# Changing a nanobody against an archaeal AbiEi antitoxin domain

The surface covered by this nanobody spans loops, strands and short helical stretches of an archaeal AbiEi antitoxin C-terminal domain-containing protein. It mixes aromatic rings and prolines with the charged side chains of lysine, arginine and glutamate.

Target sequence: MKKLELLRELAKVPVFSNKTVRDLTGKSGQYTRLVVHRMKREKLIREIERNKYTLHEDPLLIASSITWPSYISCWAALSHHHLTEQLPTAIHVVTTRSRKRREIEFGRARIVFIKTTPSRFFGFEKIQMGGLEVFMAEPEKALIDSALFHRASFSEISEMVEKNLESIDAEKLLDCLIRVGDGATARRFGYLLEHLGIESREKLGKFVGKSYTVLDYALPAGGRRDERWMVIDNVDPR

Starting nanobody: EVQLVESGGGVVQPGGSLRLSCVASRITSSLFLMAWYRQTPGNQRDWLATILEGNFTLYADSVKGRFTVSRDNAKNTVYLQMNSLRPEDTALYYCRDESSGYWGQGTLVTVSS

Predicted complex (target, then binder):
Amino acid sequence: MKKLELLRELAKVPVFSNKTVRDLTGKSGQYTRLVVHRMKREKLIREIERNKYTLHEDPLLIASSITWPSYISCWAALSHHHLTEQLPTAIHVVTTRSRKRREIEFGRARIVFIKTTPSRFFGFEKIQMGGLEVFMAEPEKALIDSALFHRASFSEISEMVEKNLESIDAEKLLDCLIRVGDGATARRFGYLLEHLGIESREKLGKFVGKSYTVLDYALPAGGRRDERWMVIDNVDPR
Amino acid sequence: EVQLVESGGGVVQPGGSLRLSCVASRITSSLFLMAWYRQTPGNQRDWLATILEGNFTLYADSVKGRFTVSRDNAKNTVYLQMNSLRPEDTALYYCRDESSGYWGQGTLVTVSS
């Protein structure tokens, strides 16, 4: 296989390994190691972590393919869906897999892995980006993941929802909250949606228990108690 | 436009096995994320299993080790192999294309003691 043909085949995937190169060339392990070393030296490829390489420079093209299965969520997904103009400082990747290293650097970007349970591994789509398949949270699941994993304050999430209410599928958001099954998260969104005029109590009322949860986990805990949702509204009430 | 049709439900004795099928037609989007759910009267649909592209699978604790999800991409079909069936597995079983949100019509499984 000629070098140009190899590069064309490797460009079709976000992440490849020595095995990928060996399978494409049909050559020995020693030859493969030499070719990969040469391509690294020539700066044709980048090493992501041990035995994981890419031809691509954009971290969004590769982040959901480093550890399988996974999807991009939180700020990077919210930005992708135009729910915020704020540029992400890290690319958050949700996975069911355990990792020894939870953060890796790729160029100037920081890729941060978040472990979730199998029952919460849903609400993402396969999109085409730069000629590659990328796995990205849907808007509703990106909002929920941001709250669930505390990657955005609930004040920030509330602002994004309020400003983008017409582009958010409220029925899908409620169904996702039920499936995620986190009581504090469900009540925070239920409280928010109800104040925005969206019926939420019928589906989410089952999460209302005997204990209060703070509305914004990023702020001091004192505030107005809401007995309907068992939430302490520590944000400016409206 | 994707249409999902479940089949393979029926009546089985405790400890028995069934294989459910979900056939997709008029596919307008990727079927990369398919799931099985079940529903008993008066309750919400419960997630059971998910199959992703590359045949990676996820299971609810209640069925792990007894149920196996698989797919045949050439036939656009997803399967649920159910072994060691119990009376509490009696339900209407649905497949769902998680990316489009479309549901099948369901197939009834009855495990009678």
């Amino acid at each position: 296989m000629k070098k140009l043909e190899l590069l064309r085949e490797l460009a079709k995937v976000p992440v490849f390994s020595n095995k990928t190169v060996r399978d494409l060339t049909g050559k020995s392990g020693q030859y493969t190691r030499l070719v990969v070393h040469r391509m690294k030296r020539e700066k044709l490829i980048r090493e992501i972590e041990r035995n994981k390489y890419t031809l691509h420079e954009d971290p969004l093209l590769i982040a959901s393919s480093i550890t399988w299965p996974s999807y991009i969520s939180c700020w990077a997904a919210l930005s992708h869906h135009h729910l915020t103009e704020q540029l992400p400082t890290a690319i958050h990747v949700v996975t069911t897999r355990s990792r020894k290293r939870r953060e890796i650097e790729f160029g100037r970007a920081r890729i941060v892995f978040i472990k979730t349970t199998p029952s919460r591994f849903f609400g993402f789509e396969k999109i085409q980006m730069g000629g590659l398949e990328v796995f990205m949270a849907e808007p509703e699941k990106a909002l929920i993941d941001s709250a669930l994993f505390h990657r955005a304050s609930f004040s920030e999430i509330s602002e994004m929802v309020e400003k983008n209410l017409e582009s958010i599928d409220a029925e899908k958001l409620l169904d996702c909250l039920i499936r995620v099954g986190d009581g504090a998260t469900a009540r925070r969104f239920g409280y928010l949606l109800e104040h925005l005029g969206i019926e939420s109590r019928e589906k989410l009322g089952k999460f209302v228990g005997k204990s209060y949860t703070v509305l914004d986990y990023a702020l001091p805990a004192g505030g107005r108690r809401d007995e309907r949702w068992m939430v302490i509204d520590n944000v400016d009430p409206r | 436009e994707v249409q999902l049709v479940e089949s393979g439900g029926g009546v089985v004795q405790p400890g028995g096995s069934l294989r459910l099928s979900c056939v997709a037609s008029r596919i307008t989007s990727s079927l990369f994320l398919m799931a099985w759910y079940r529903q008993t009267p008066g309750n919400q649909r419960d997630w059971l299993a998910t199959i992703l592209e590359g045949n990676f699978t996820l299971y609810a604790d209640s069925v792990k080790g007894r149920f196996t999800v698989s797919r045949d991409n050439a036939k656009n079909t997803v399967y649920l192999q159910m072994n060691s069936l119990r009376p509490e597995d009696t339900a209407l079983y649905y497949c769902r294309d998680e990316s489009s949100g479309y549901w099948g019509q369901g197939t009834l499984v009855t495990v009678s003691s």

The structures and binding effects described here may be plausible, but all were computed and none measured. Numbering runs sequentially along each chain and follows no antibody scheme. Every step changed the nanobody and was compared with the parent sequence, meaning the best design up to that point.

## Step 1: L58V

Leu58, in the nanobody's CDR2, rested against the target's Thr96, Pro118 and Phe121. Changing it to valine sharply reduced predicted binding, and the variant could not be placed reliably on the target. Valine is also hydrophobic, but it is shorter and branches close to the backbone, so it probably could not reach across this patch.

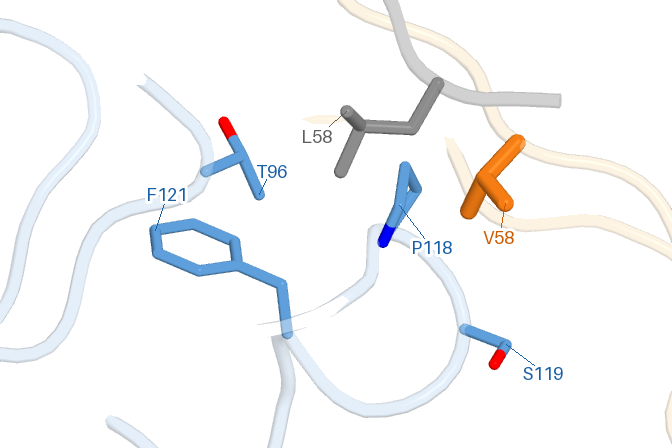
L58V beside target Thr96, Pro118, Ser119 and Phe121, with the old side chain gray, the new one orange and target residues blue. Only one of the repeated predictions is pictured each time, with dashes for its possible hydrogen bonds; the text counts only contacts that most of the models share.

## Step 2: S30N, E53G and F56H

In CDR1, Ser30 hydrogen-bonded to target Lys126. In CDR2, Glu53 formed a salt bridge with that lysine while sitting near the like-charged Glu133, and Phe56 leaned on target Pro69.

The triple variant underperformed badly in silico, leaving no trustworthy model of the complex. Glycine cannot keep the salt bridge and histidine offers proline a more polar ring, but the changes cannot be judged separately.

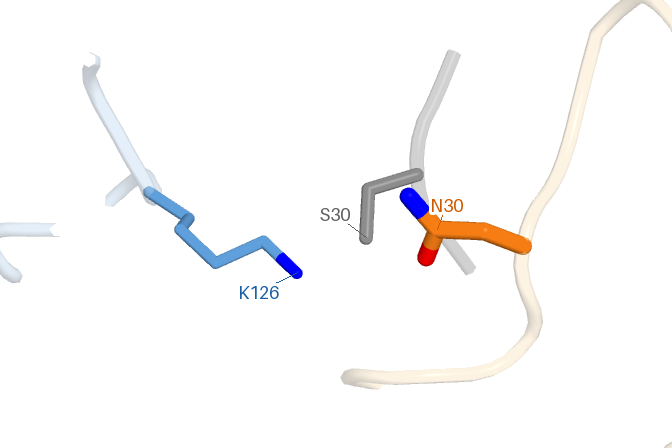
S30N near target Lys126, with the variant overlaid on the parent's pose.

## Step 3: L52D

The nanobody's Leu52, in CDR2, lay against target Trp68. With aspartate there, predicted binding was greatly reduced and no convincing binding mode emerged. A carboxylate pressed against a tryptophan would give up water with little in return, which likely explains the loss.

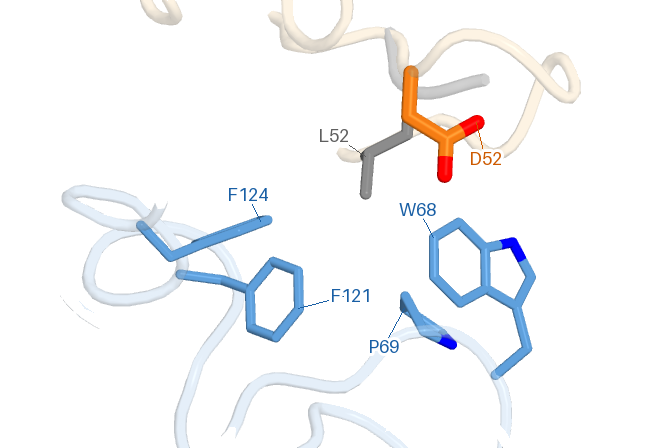
L52D superimposed on the parent's pose, near target Trp68, Pro69, Phe121 and Phe124.

## Step 4: L58S

This step exchanged the nanobody's Leu58, the partner of target Thr96, Pro118 and Phe121, for serine. The result fell far below the parent sequence in silico, and its position on the target was uncertain. Since both a small polar residue and a smaller hydrophobic one fared poorly, the site seems to need leucine's nonpolar reach.

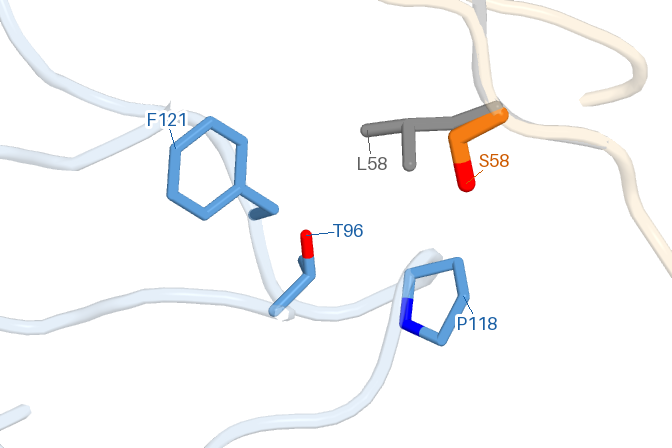
L58S laid over the parent's pose, with target Thr96, Pro118 and Phe121.

## Step 5: S30R, F32R and E53D

The nanobody's Ser30 and Glu53 both engaged target Lys126, while Phe32 in CDR1 covered the target's Phe124, Glu125, Lys126 and Phe135. Together, the changes heavily reduced predicted binding and yielded no dependable complex. Two arginines near a lysine could be repulsive, and the variant also lost an aromatic ring and shortened an acidic side chain. Any of these may have contributed.

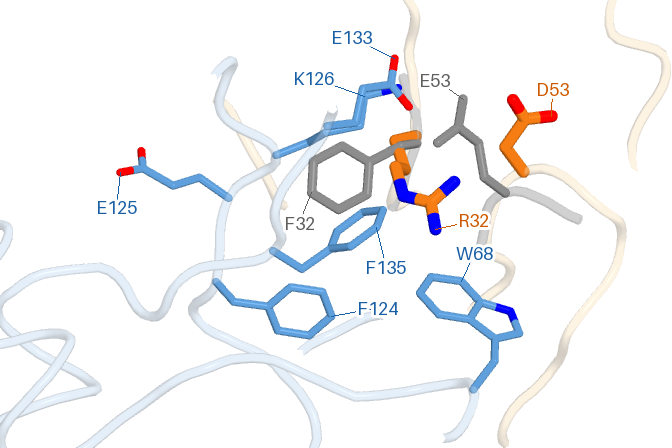
F32R and E53D overlaid on the parent's pose, among target Trp68, Phe124, Glu125, Lys126, Glu133 and Phe135.

## Step 6: F56Y

The nanobody's Phe56, which touched target Pro69, gained a hydroxyl by becoming tyrosine. Predicted binding improved, and this variant became the parent sequence.

Tyr56 kept the Pro69 contact and also reached target Trp68 and Arg97. Nearby, the nanobody's Leu52 picked up target Phe121, and the backbone of Glu53 hydrogen-bonded to Trp68. A ring with a polar tip plausibly suits a site bordered by proline and arginine, and it may have helped CDR2 settle more closely.

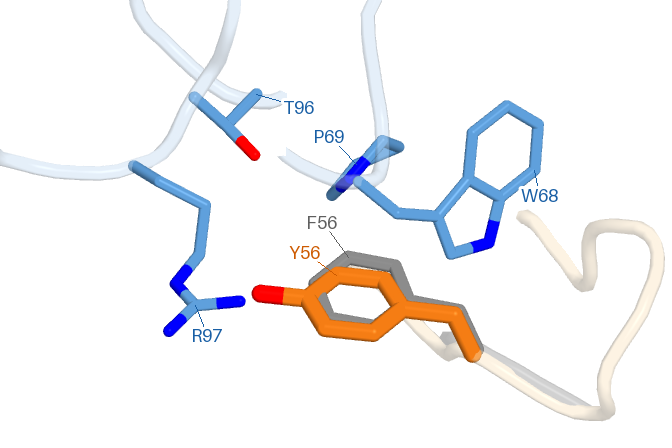
F56Y alongside target Trp68, Pro69, Thr96 and Arg97.

## Step 7: T50K, L58Q and S99L

Thr50 in CDR2 only grazed target Arg179, and Ser99 in CDR3 only grazed target Glu138, whereas Leu58 sat on its patch around Pro118. This combination underperformed by a wide margin in silico and could not be positioned with confidence. Making position 58 polar fits the earlier losses there, though a lysine near Arg179 or the larger residue at 99 could also have hurt.

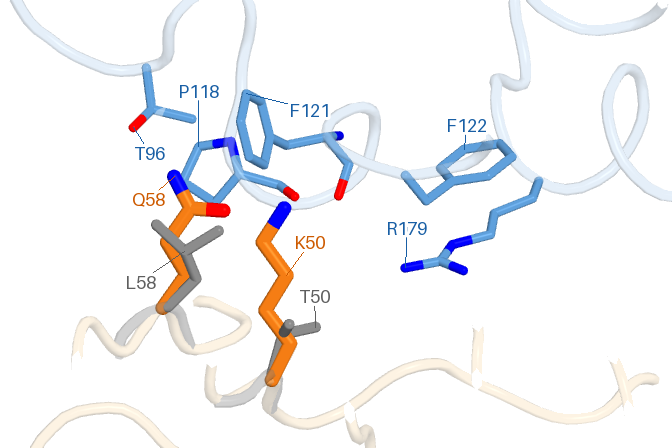
L58Q and T50K placed on the parent's pose, with target Thr96, Pro118, Phe121, Phe122 and Arg179.

## Step 8: L33F, T50W and Y56F

Leu33 in CDR1 contacted target Phe124, Thr50 lay at the fringe of Arg179, and Tyr56 met Trp68, Pro69 and Arg97. Predicted binding was severely reduced, with no reliable arrangement of the two proteins. Returning to Phe56 undid an earlier gain, but phenylalanine had been compatible with a modelled complex. Crowding from the larger rings at 33 and 50 is therefore a reasonable suspicion.

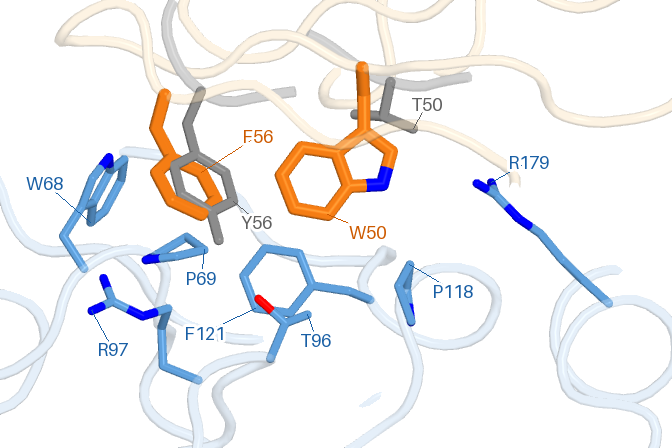
Y56F and T50W with target Trp68, Pro69, Thr96, Arg97, Pro118, Phe121 and Arg179.

## Step 9: S30A, L33M and S99D

By now the nanobody's Ser30 made only marginal contact with target Lys126. Leu33 still touched Phe124, and Ser99 skimmed Glu138. The changed design greatly underperformed its parent in silico.

Met33 retained Phe124, Ala30 stayed at the edge of Lys126, and Asp99 brushed Glu125 and Lys126. Elsewhere, the nanobody's Phe32 lost contact with Glu125, and framework Gln44 lost its hydrogen bond to target Lys206. An aspartate near target glutamates may be unfavorable, but these modest shifts do not clearly explain so large a drop.

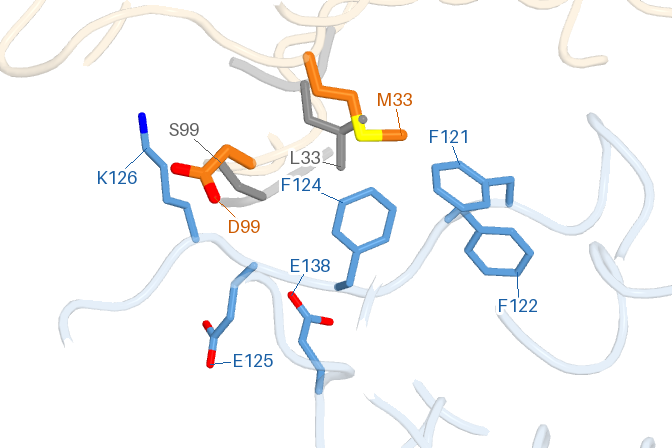
L33M and S99D near target Phe121, Phe122, Phe124, Glu125, Lys126 and Glu138.

## Step 10: L33R

Arginine replaced the nanobody's Leu33, a neighbor of target Phe124. This change alone reduced predicted binding drastically and left the binding mode unresolved. A long, charged side chain probably fits poorly between the target's phenylalanines and its positively charged Arg179.

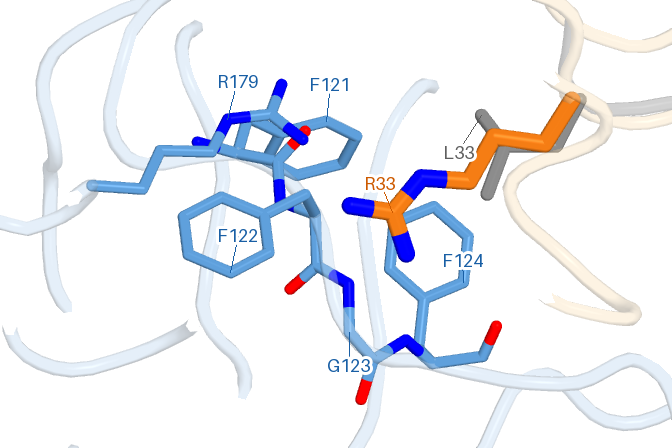
L33R superimposed on the parent's pose, beside target Phe121, Phe122, Gly123, Phe124 and Arg179.

## Step 11: S30D

The nanobody's Ser30, in glancing contact with target Lys126, was changed to aspartate. The variant outperformed the parent sequence in silico and was carried forward, with Tyr56 retained.

Asp30 lay against Lys126 and formed a salt bridge with it. It also came close to target Glu133, but attraction to the lysine apparently outweighed that repulsion.

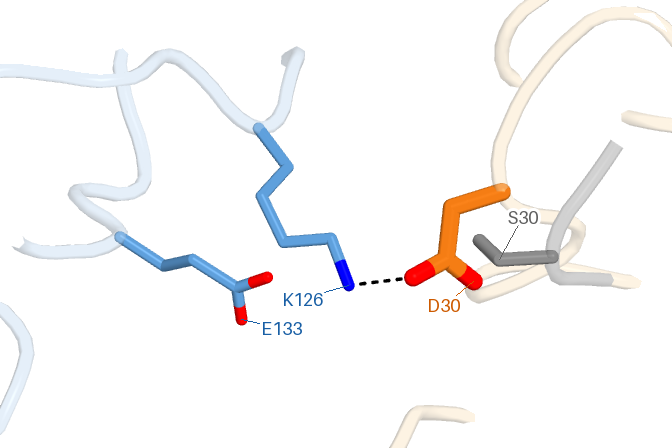
S30D next to target Lys126 and Glu133.

## Step 12: F32W, L33S and S99G

The nanobody's Phe32 spanned target Phe124, Glu125, Lys126 and Phe135, with Leu33 also on Phe124 and Ser99 scarcely reaching Glu138. Predicted binding improved, so all three changes entered the parent sequence.

Trp32 covered the same residues as phenylalanine had, while Ser33 and Gly99 made no persistent target contacts. Framework Trp47 came against target Arg179, and Leu52 added Pro69. In exchange, Tyr56 left Trp68, Gln44 lost its bond to Lys206, and Asp30 kept its salt bridge but lost its close packing with Lys126. Smaller side chains may have let the interface reseat, though this step cannot assign the credit.

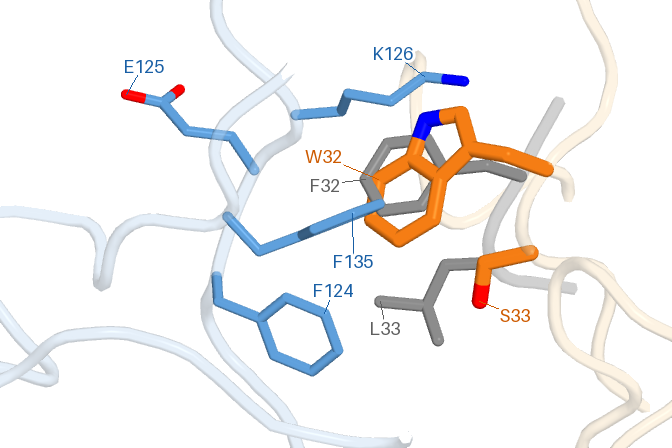
F32W and L33S facing target Phe124, Glu125, Lys126 and Phe135.

## Step 13: W32D

Aspartate took the place of the nanobody's Trp32, which lay across target Phe124, Glu125, Lys126 and Phe135. A steep reduction in predicted binding followed, and no credible complex was obtained. Although Lys126 offered an opposite charge, aspartate removed the broad nonpolar face and put an acid near Glu125, both probably costly.

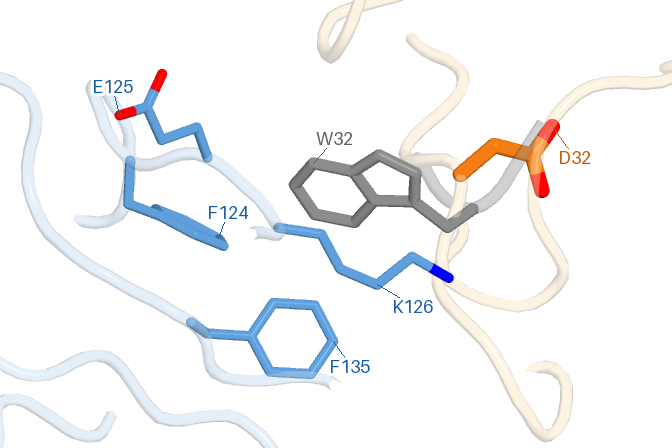
W32D laid over the parent's pose, with target Phe124, Glu125, Lys126 and Phe135.

## Step 14: W32F

The nanobody's Trp32, on that same stretch from Phe124 to Lys126 plus Phe135, was returned to phenylalanine. Predicted binding was essentially unchanged, and the parent sequence kept tryptophan.

Phe32 touched the same target residues. Asp30 regained its packing with Lys126 and Gln44 its bond to Lys206, but Leu52 lost Trp68 and the nanobody's Arg96 approached the like-charged Arg179. Either ring seems sufficient, which suggests that the gain in step 12 came mainly from L33S, S99G or both.

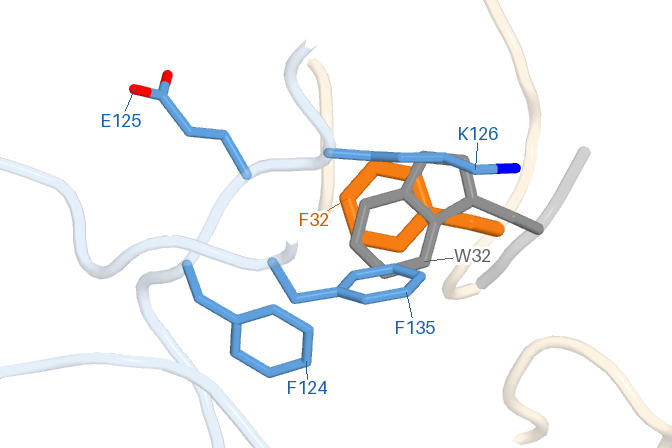
W32F against target Phe124, Glu125, Lys126 and Phe135.

## Step 15: D30N, Y56R and L58E

The nanobody's Asp30 paired with target Lys126, Tyr56 rested on Pro69 and Arg97, and Leu58 covered Thr96, Pro118 and Phe121. In silico, the variant underperformed substantially and found no well-defined position. It gave up a salt bridge, set arginine beside arginine and brought an acid to a largely nonpolar patch, so no single cause stands out.

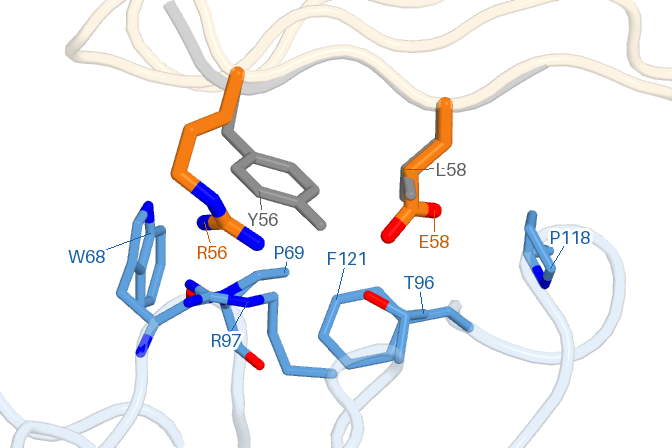
Y56R and L58E overlaid on the parent's pose, near target Trp68, Pro69, Thr96, Arg97, Pro118 and Phe121.

## What the predictions favor on this target

The best design came from step 12 and carried S30D, F32W, L33S, F56Y and S99G. Its predicted binding was greatly improved over the start, and its interface was modelled with confidence.

Final nanobody: EVQLVESGGGVVQPGGSLRLSCVASRITSDLWSMAWYRQTPGNQRDWLATILEGNYTLYADSVKGRFTVSRDNAKNTVYLQMNSLRPEDTALYYCRDEGSGYWGQGTLVTVSS

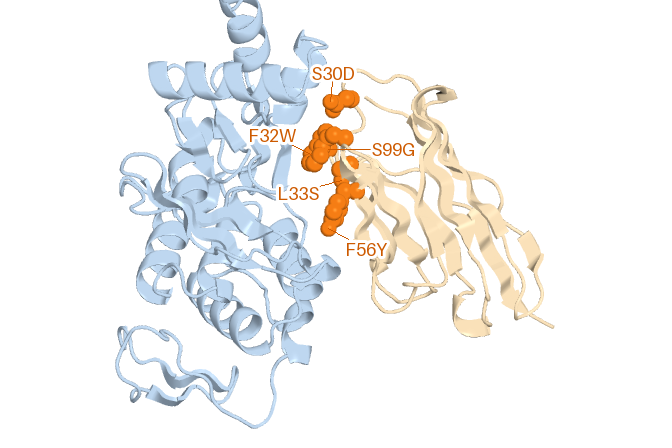
The final complex, with the target pale blue, the nanobody pale orange and the side chains that differ from the start as orange spheres.

The predictions favor hydrophobic and aromatic coverage, edged with matching charges. Nanobody position 32 wants phenylalanine or tryptophan over target Phe124 and Phe135. Leucine suits position 52, against Trp68, Pro69 and Phe121, and position 58, against Thr96, Pro118 and Phe121. Tyrosine is preferred to phenylalanine at 56, beside Pro69 and Arg97.

Target Lys126 favors an aspartate partner at 30. Glu53 also paired with it, and framework Tyr37 and Trp47 engaged target Arg179, though none of these three was changed alone. Small residues at 33 and 99 were favored as a pair.

The predictions argue against aspartate at 32 or 52, a shorter side chain at 58, and arginine at 33. Bulky or positive residues at 50 also merit caution, although they were only tried alongside other changes.